The target is a DUF493 domain-containing protein from Sporocytophaga, and the sequence used may be just one domain of it. The binding site is a patch of beta strands and neighbouring loops, which a 92-residue minibinder faced with its third and fourth helices.

Target sequence: MEDKKFKGLQERLEKLSWPSIYMFKFIVPTEKEKELVDIFEGRITEKKYSQKGNYVSVTSTFAVESGDSVLHYYKEASKIEGVVAL

Starting binder: NIGASEKLIKLIVKKMKKADPGVDEKEGKKIAKEMDNEFYKAVTKSNLNKADLIQKANEILKAFLKKYPSKMKILAVIVTELLAHYSKFVPN

Computed backbone of the complex, before any changes:
Amino acid sequence: MEDKKFKGLQERLEKLSWPSIYMFKFIVPTEKEKELVDIFEGRITEKKYSQKGNYVSVTSTFAVESGDSVLHYYKEASKIEGVVAL
Amino acid sequence: NIGASEKLIKLIVKKMKKADPGVDEKEGKKIAKEMDNEFYKAVTKSNLNKADLIQKANEILKAFLKKYPSKMKILAVIVTELLAHYSKFVPN
């Protein structure tokens, strides 16, 4: 069973035209930064650390071929403990 | 001049060959320069911020997909690299 938590996102992505430039934005605990960056294979366009340095906001913006590719990135990022998708 | 340098164009050609090994290099280079011209015009003739630039890059990508419907892989490479390049010249 494909995870029900992605069904709404999948339906919205199916209504968009592809390929498209997509902006991924996630917040993770700072110690999880490398795991998140590795998912995007160095295509990071911006990082911003919280005032106390406990969290980092990571932005990756690039042309994505399909909604399924977008879902893949969300699924991989969701495995990181403490991640928040923006 | 903020246009893509010959060095950047060569890097883009290398990346497009990696994404699509069958690409004709001369054609890929021509398309990269065509897309660079569209970005150059957008950035030099308007006061775009980064969000505006991303929206414009999507418009450019869609226009090029209509012109080159079989070339999605190389167009994705070109637009991604040019967006990264021109982002340096616009405010947040």

All structures and outcomes here came from computation, and none was measured in the lab. Each mutant was built on and compared with the baseline, meaning the best design up to that point. Changes always refer to binder residues.

## Mutant 1: K62Y and L83V

K62 on helix 3 hydrogen bonded to the target's S17 and P19 backbone, while L83 on helix 4 rested on target I21. In the predictions, the double mutant looked like neither a better nor a worse binder than the baseline. Y62 kept only the backbone bond, and V83 just grazed target I21 and T61. Small contact gains by binder I54 and N58 may have offset the losses. Neither change was kept.

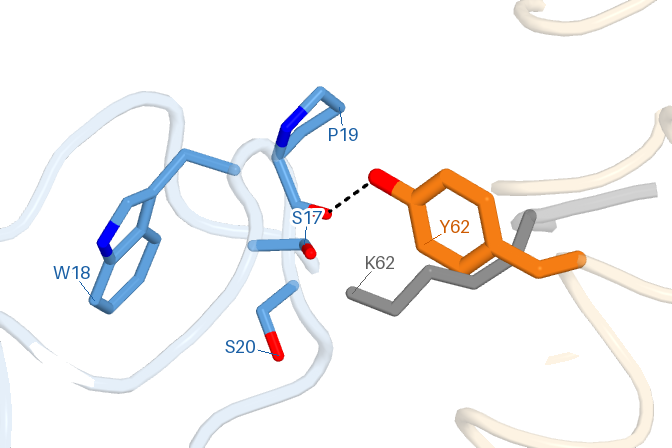
K62Y beside target S17, W18, P19 and S20, with the old side chain gray, the new one orange and target residues blue. Only one of the repeated predictions is pictured each time, with dashes for its possible hydrogen bonds; only those that persist from model to model count as bonds in the text.

## Mutant 2: L65W

Binder L65, on helix 3, lay against target P19. Consider L65W, which tended to leave predicted binding alone. Tryptophan covered the same proline without finding new partners, and binder V79 lost touch with target I21. The extra bulk apparently bought nothing, and leucine stayed.

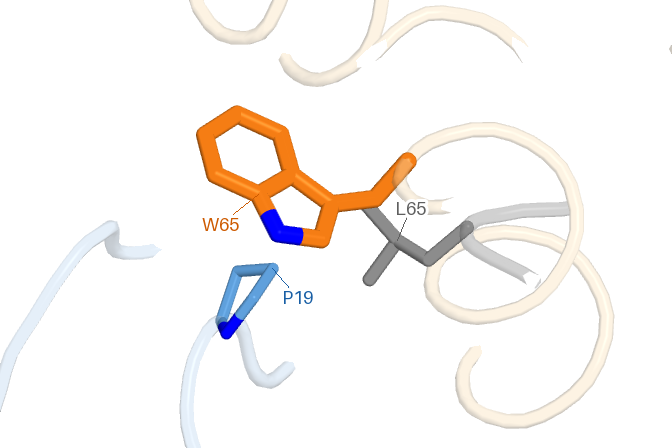
L65W next to target P19.

## Mutant 3: L61Y and K62L

Binder L61 sat on target P19, and its helix 3 neighbour K62 hydrogen bonded to the same loop. Against the target, this form was predicted to perform worse than the baseline. No reliable binding arrangement emerged. Tyrosine may have crowded the loop, and leucine's side chain cannot hydrogen bond, but the two effects could not be separated.

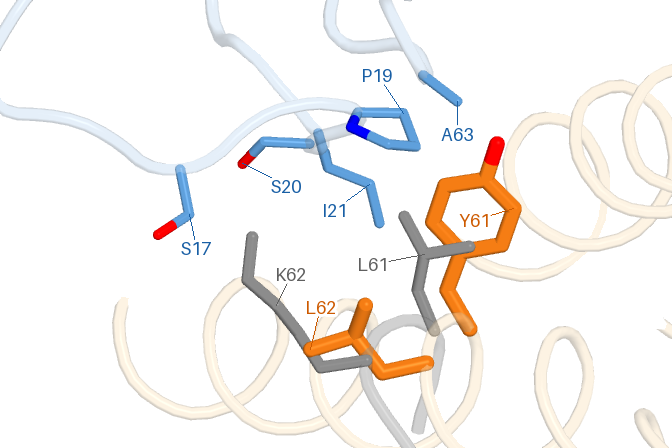
L61Y and K62L with target S17, P19, S20, I21 and A63.

## Mutant 4: D52E and M72K

D52 on helix 3 had no consistent target contact, whereas M72 on helix 4 touched target P19 and E65. The pair was likely a large improvement, and it became the baseline. E52 still had no steady partner, and K72 leaned on P19 alone, so the contacts did not explain the gain. A positive charge near target E65 could have helped, as could glutamate's greater liking for helices, but neither change was tested alone.

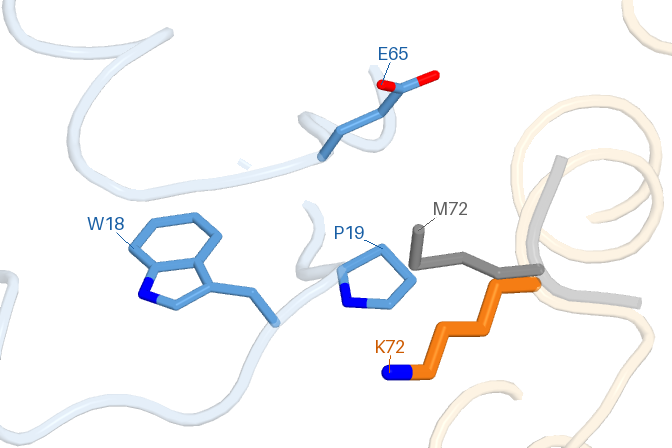
M72K near target W18, P19 and E65.

## Mutant 5: N58F

N58 on helix 3 hydrogen bonded to target S20 and the backbone of I21, and also nestled against I21. Bottom line on N58F: poorer predicted binding. Phenylalanine only brushed those residues. Its ring cannot replace the amide's hydrogen bonds, which suggested that this spot needed a well-fitted polar group.

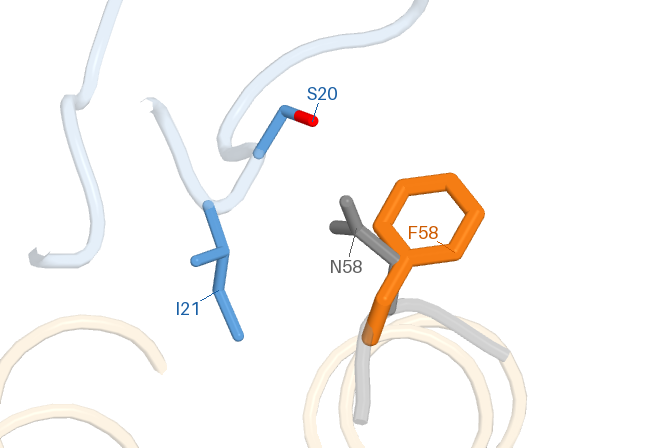
N58F alongside target S20 and I21.

## Mutant 6: K62Q and K72A

In this baseline, binder K62 hydrogen bonded to target S17, and K72 lay on target P19. If these changes were made, binding would probably be compromised, according to the model. Q62 bonded to the P19 backbone instead, and A72 still touched P19. Removing both positive charges near an acidic target residue, E65, may have mattered, though the contacts did not settle it.

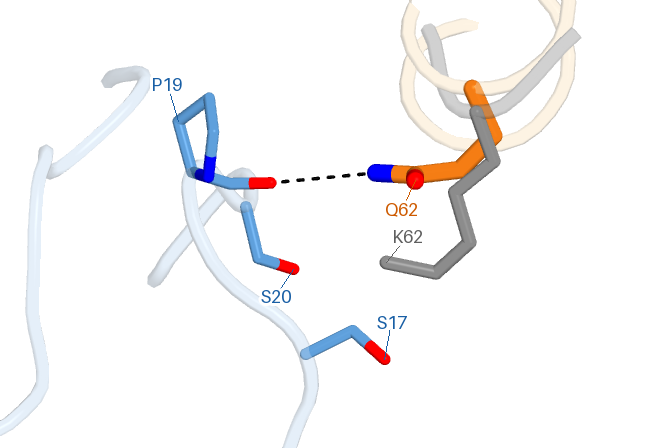
K62Q with target S17, P19 and S20.

## Mutant 7: E81Y

E81 on helix 4 made no lasting contact with the target. The E81Y variant looked like a worse binder than the baseline in the predictions. Tyrosine found no partner either, so the contacts offered no explanation. An effect on the binder's own fold or charge was possible.

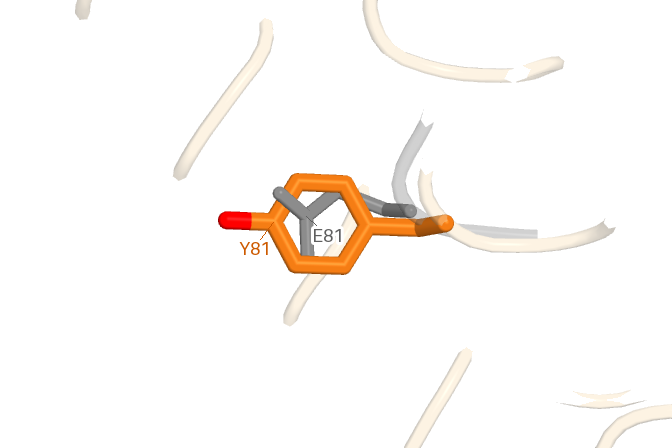
E81Y, with no target residue close enough to be drawn.

## Mutant 8: K72F

Binder K72 rested on target P19. Consider K72F, which was predicted to leave binding about where it was. The ring spread across target P19, A63, V64 and E65, yet the wider coverage brought no advantage. Added nonpolar contact may simply have balanced the lost charge. Lysine stayed.

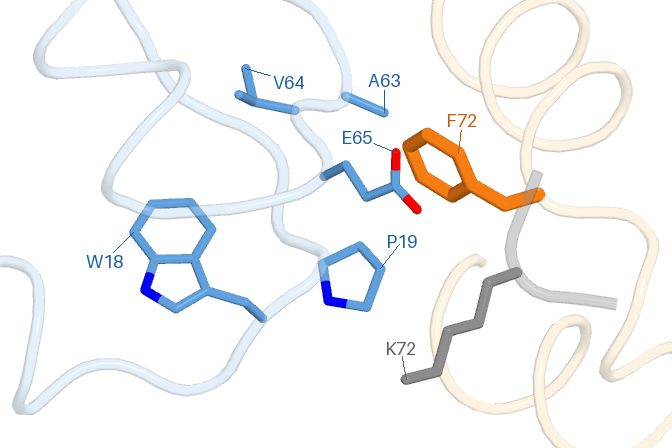
K72F among target W18, P19, A63, V64 and E65.

## Mutant 9: L83F and A84H

On helix 4, L83 touched target I21, while A84 had no regular partner. Against the target, this form was predicted to perform better than the baseline, and both changes were carried forward. F83 settled on target T61, and H84 reached target T45 and hydrogen bonded to the T61 backbone. Binder I54 also picked up target I21 and M23. The pair probably helped by extending the interface across the strands, though neither change could claim the credit alone.

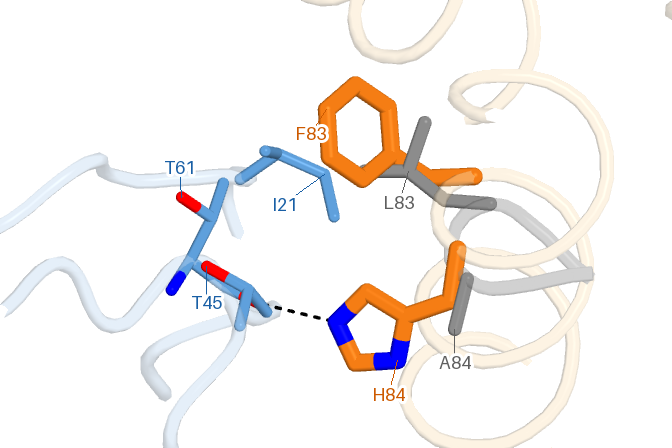
L83F and A84H facing target I21, T45 and T61.

## Mutant 10: L65K

Binder L65 still lay against target P19. For predicted binding, L65K was likely a wash. Lysine kept that contact and added hydrogen bonds to target S17 and the P19 backbone. Meanwhile, binder N58 lost its bond to target S20, and binder L61 came away from P19. Gains and losses seemed to cancel, so leucine was retained.

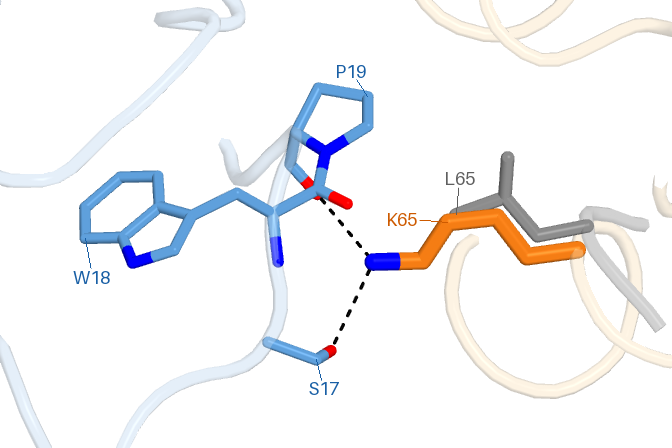
L65K beside target S17, W18 and P19.

## Mutant 11: K72I and N92E

Binder K72 only skimmed target P19 at this stage, and N92, in the terminal loop, had no stable contact. Bottom line on the pair: poorer computed binding. I72 sat against P19, but E92 landed close to target E46. Repulsion between the glutamates was a plausible cause, although the isoleucine may have contributed too.

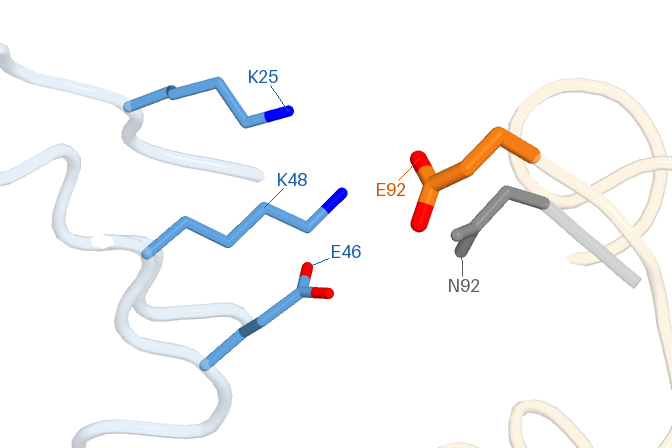
N92E near target K25, E46 and K48.

## Mutant 12: A76M

A76 on helix 4 scarcely reached target A63. If A76M were made, binding would probably be improved, and on that prediction it joined the baseline. Methionine lay across target P19, A63, V64 and E65. Its long, flexible side chain apparently filled a largely nonpolar space that alanine had left empty, and here the gain belonged to a single change.

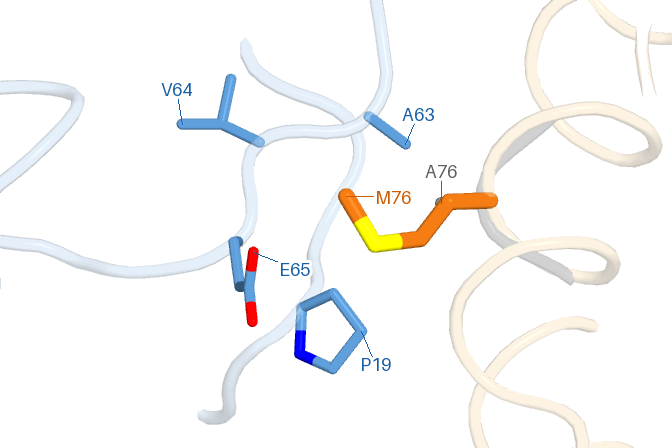
A76M with target P19, A63, V64 and E65.

## Mutant 13: M76Y and H84L

Binder M76 covered target P19 and A63 through E65, while H84 touched target T45 and bonded to the target's T61 backbone. This variant looked like a worse binder than the baseline when modelled. Y76 lost V64, and L84 stayed against T45 and T61 without the hydrogen bond. Binder I54, N58 and K72 also shed contacts, though K62 and F83 gained some. The rigid ring, the missing bond or both could have been responsible.

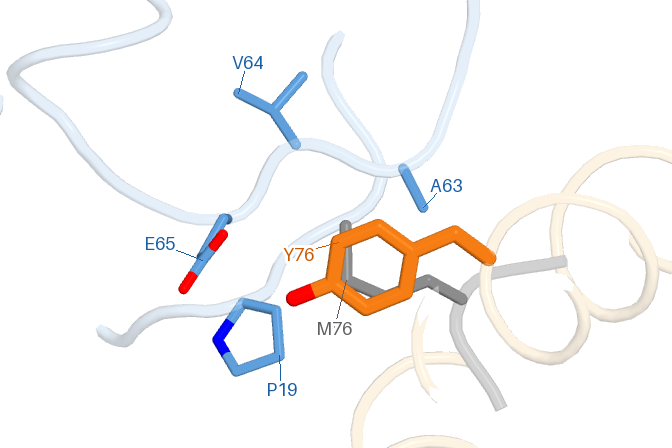
M76Y against target P19, A63, V64 and E65.

## Mutant 14: N58L and V79F

Binder N58 hydrogen bonded to target S20 and the I21 backbone, and V79 on helix 4 also met I21. The pair was likely a major setback for binding, judging by the computation. The complex could not be modelled with confidence. Leucine lacks asparagine's polar groups, and phenylalanine may have been too large for valine's place, so both were suspects.

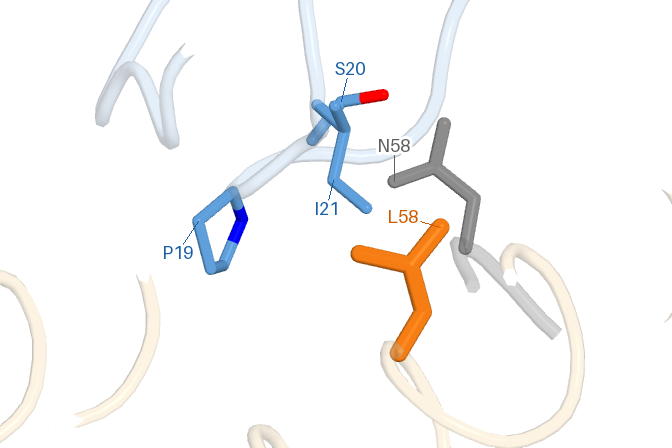
N58L by target P19, S20 and I21.

## Mutant 15: N58H and L61F

Binder N58 held target S20 and I21, and binder L61 rested on target P19. Bottom line on these changes: weaker predicted binding. H58 touched I21 but made neither hydrogen bond. F61 spread over target P19, S20, I21 and A63, while binder I54 lost target I21 and M23. The broader aromatic contact apparently did not make up for those losses.

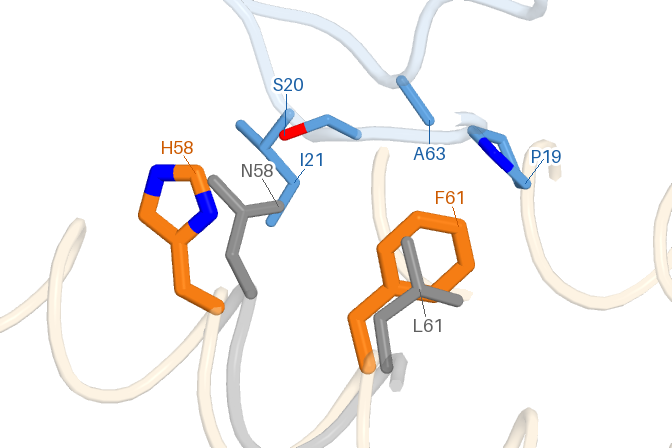
L61F and N58H with target P19, S20, I21 and A63.

## Mutant 16: M76Y and V79W

Binder M76 lay between target P19 and the stretch from A63 to E65, with V79 a helical turn away on target I21. If both changes were made, modelled binding would probably be severely compromised. No trustworthy placement of the binder was found. Two large rings may have kept helix 4 from seating, in line with the earlier pairs that put an aromatic at either position.

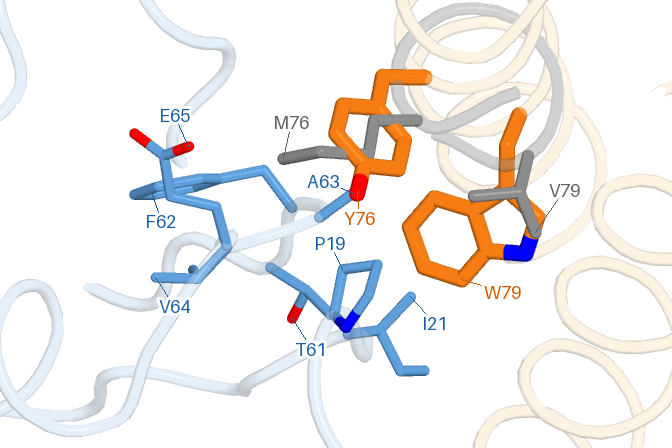
M76Y and V79W with target P19, I21 and T61 through E65.

## Mutant 17: N58T and M76A

Binder N58 bonded to target S20 and I21, and M76 spanned target P19 and A63 through E65. In the predictions, this variant looked like a far worse binder than the baseline. T58 kept the hydrogen bonds but no longer nestled against I21, and A76 hardly reached A63. Undoing A76M probably explained part of the drop, and threonine's poorer fit may have added to it.

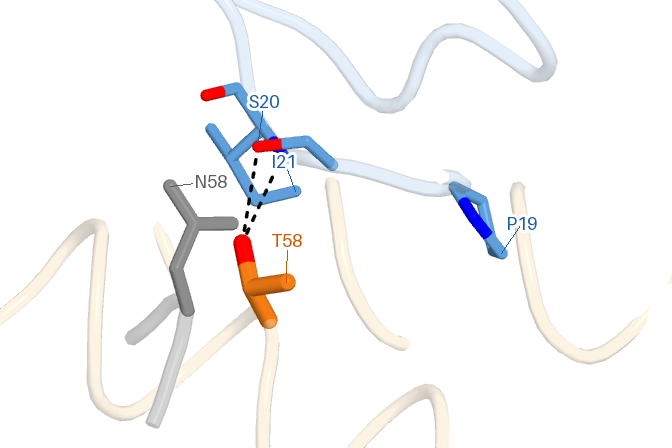
N58T beside target P19, S20 and I21.

## Mutant 18: A57V and K72Q

A57 on helix 3 lightly touched target I21. Binder K72 lay on target P19 and, in this baseline, formed a salt bridge with target E65. Consider this pair, which tended to leave computed binding alone. V57 remained marginal, Q72 kept only P19, and binder I54 lost target M23. The salt bridge therefore seemed dispensable, unless valine somehow compensated. The baseline was unchanged.

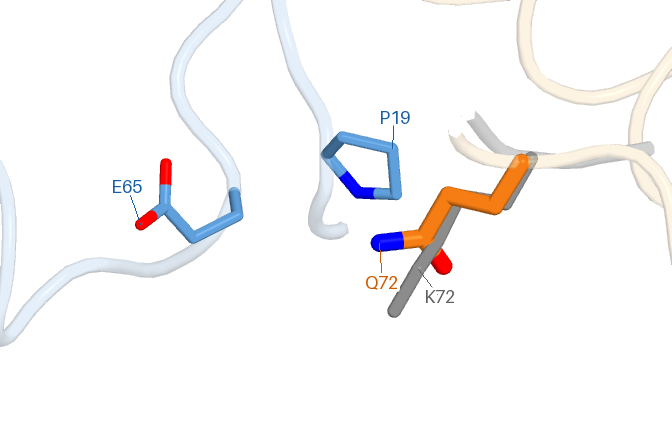
K72Q near target P19 and E65.

## Mutant 19: I54W and K72N

I54 on helix 3 sat against target I21 and M23, while binder K72 touched target P19 and paired with target E65. Against the target, this form was predicted to perform worse than the baseline. W54 stayed on I21 and bonded to its backbone but lost M23, and N72 kept only P19. Since glutamine had given up E65 without evident cost, tryptophan's bulk or asparagine's shorter reach seemed likelier causes than the lost charge.

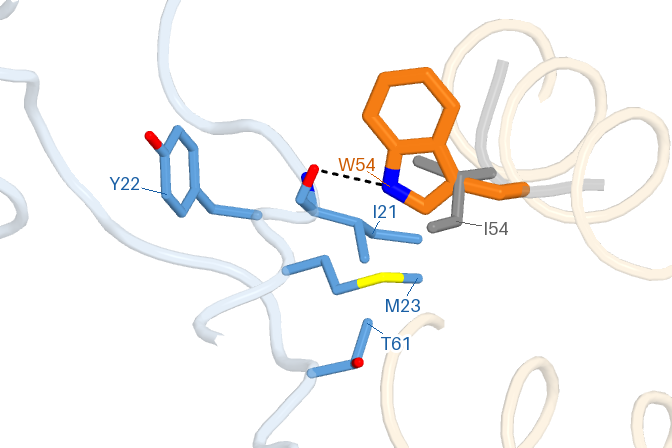
I54W with target I21, Y22, M23 and T61.

## What this target wants

The best design was mutant 12, carrying D52E, M72K, A76M, L83F and A84H. It had a confidently modelled interface and was predicted to bind far better than the starting design.

Final binder: NIGASEKLIKLIVKKMKKADPGVDEKEGKKIAKEMDNEFYKAVTKSNLNKAELIQKANEILKAFLKKYPSKKKILMVIVTELFHHYSKFVPN

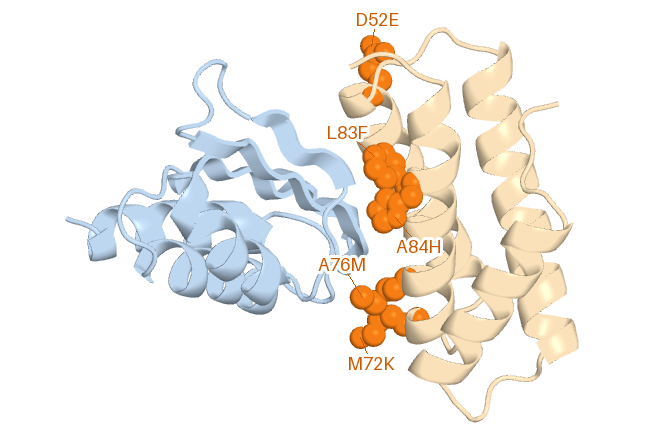
The whole final complex, with the target pale blue, the binder pale orange and side chains that differ from the start as orange spheres.

On helix 3, the predictions favored asparagine at 58, hydrogen bonded to target S20 and the I21 backbone. Every mutant that replaced it fared worse, though only N58F tested the position alone. Around it, medium-sized aliphatic residues worked well: I54 on target I21 and M23, and L61 and L65 on target P19. Position 65 also tolerated tryptophan or lysine.

On helix 4, the predictions favored a flexible, nonpolar methionine at 76, a compact valine at 79 against target I21, and F83 with H84 to reach target T61 and T45. T80, which was never varied, touched target F62 and bonded to the A63 backbone. Lysine suited position 72 near target E65, but phenylalanine and glutamine designs did about as well, so its charge did not look essential.

The predictions argued against losing the hydrogen bonds at 58, shrinking 76, or putting tyrosine at 81. With less certainty, because the changes came in pairs, they also disfavored aromatics at 54, 61, 76 and 79, and an acidic residue at 92 near target E46.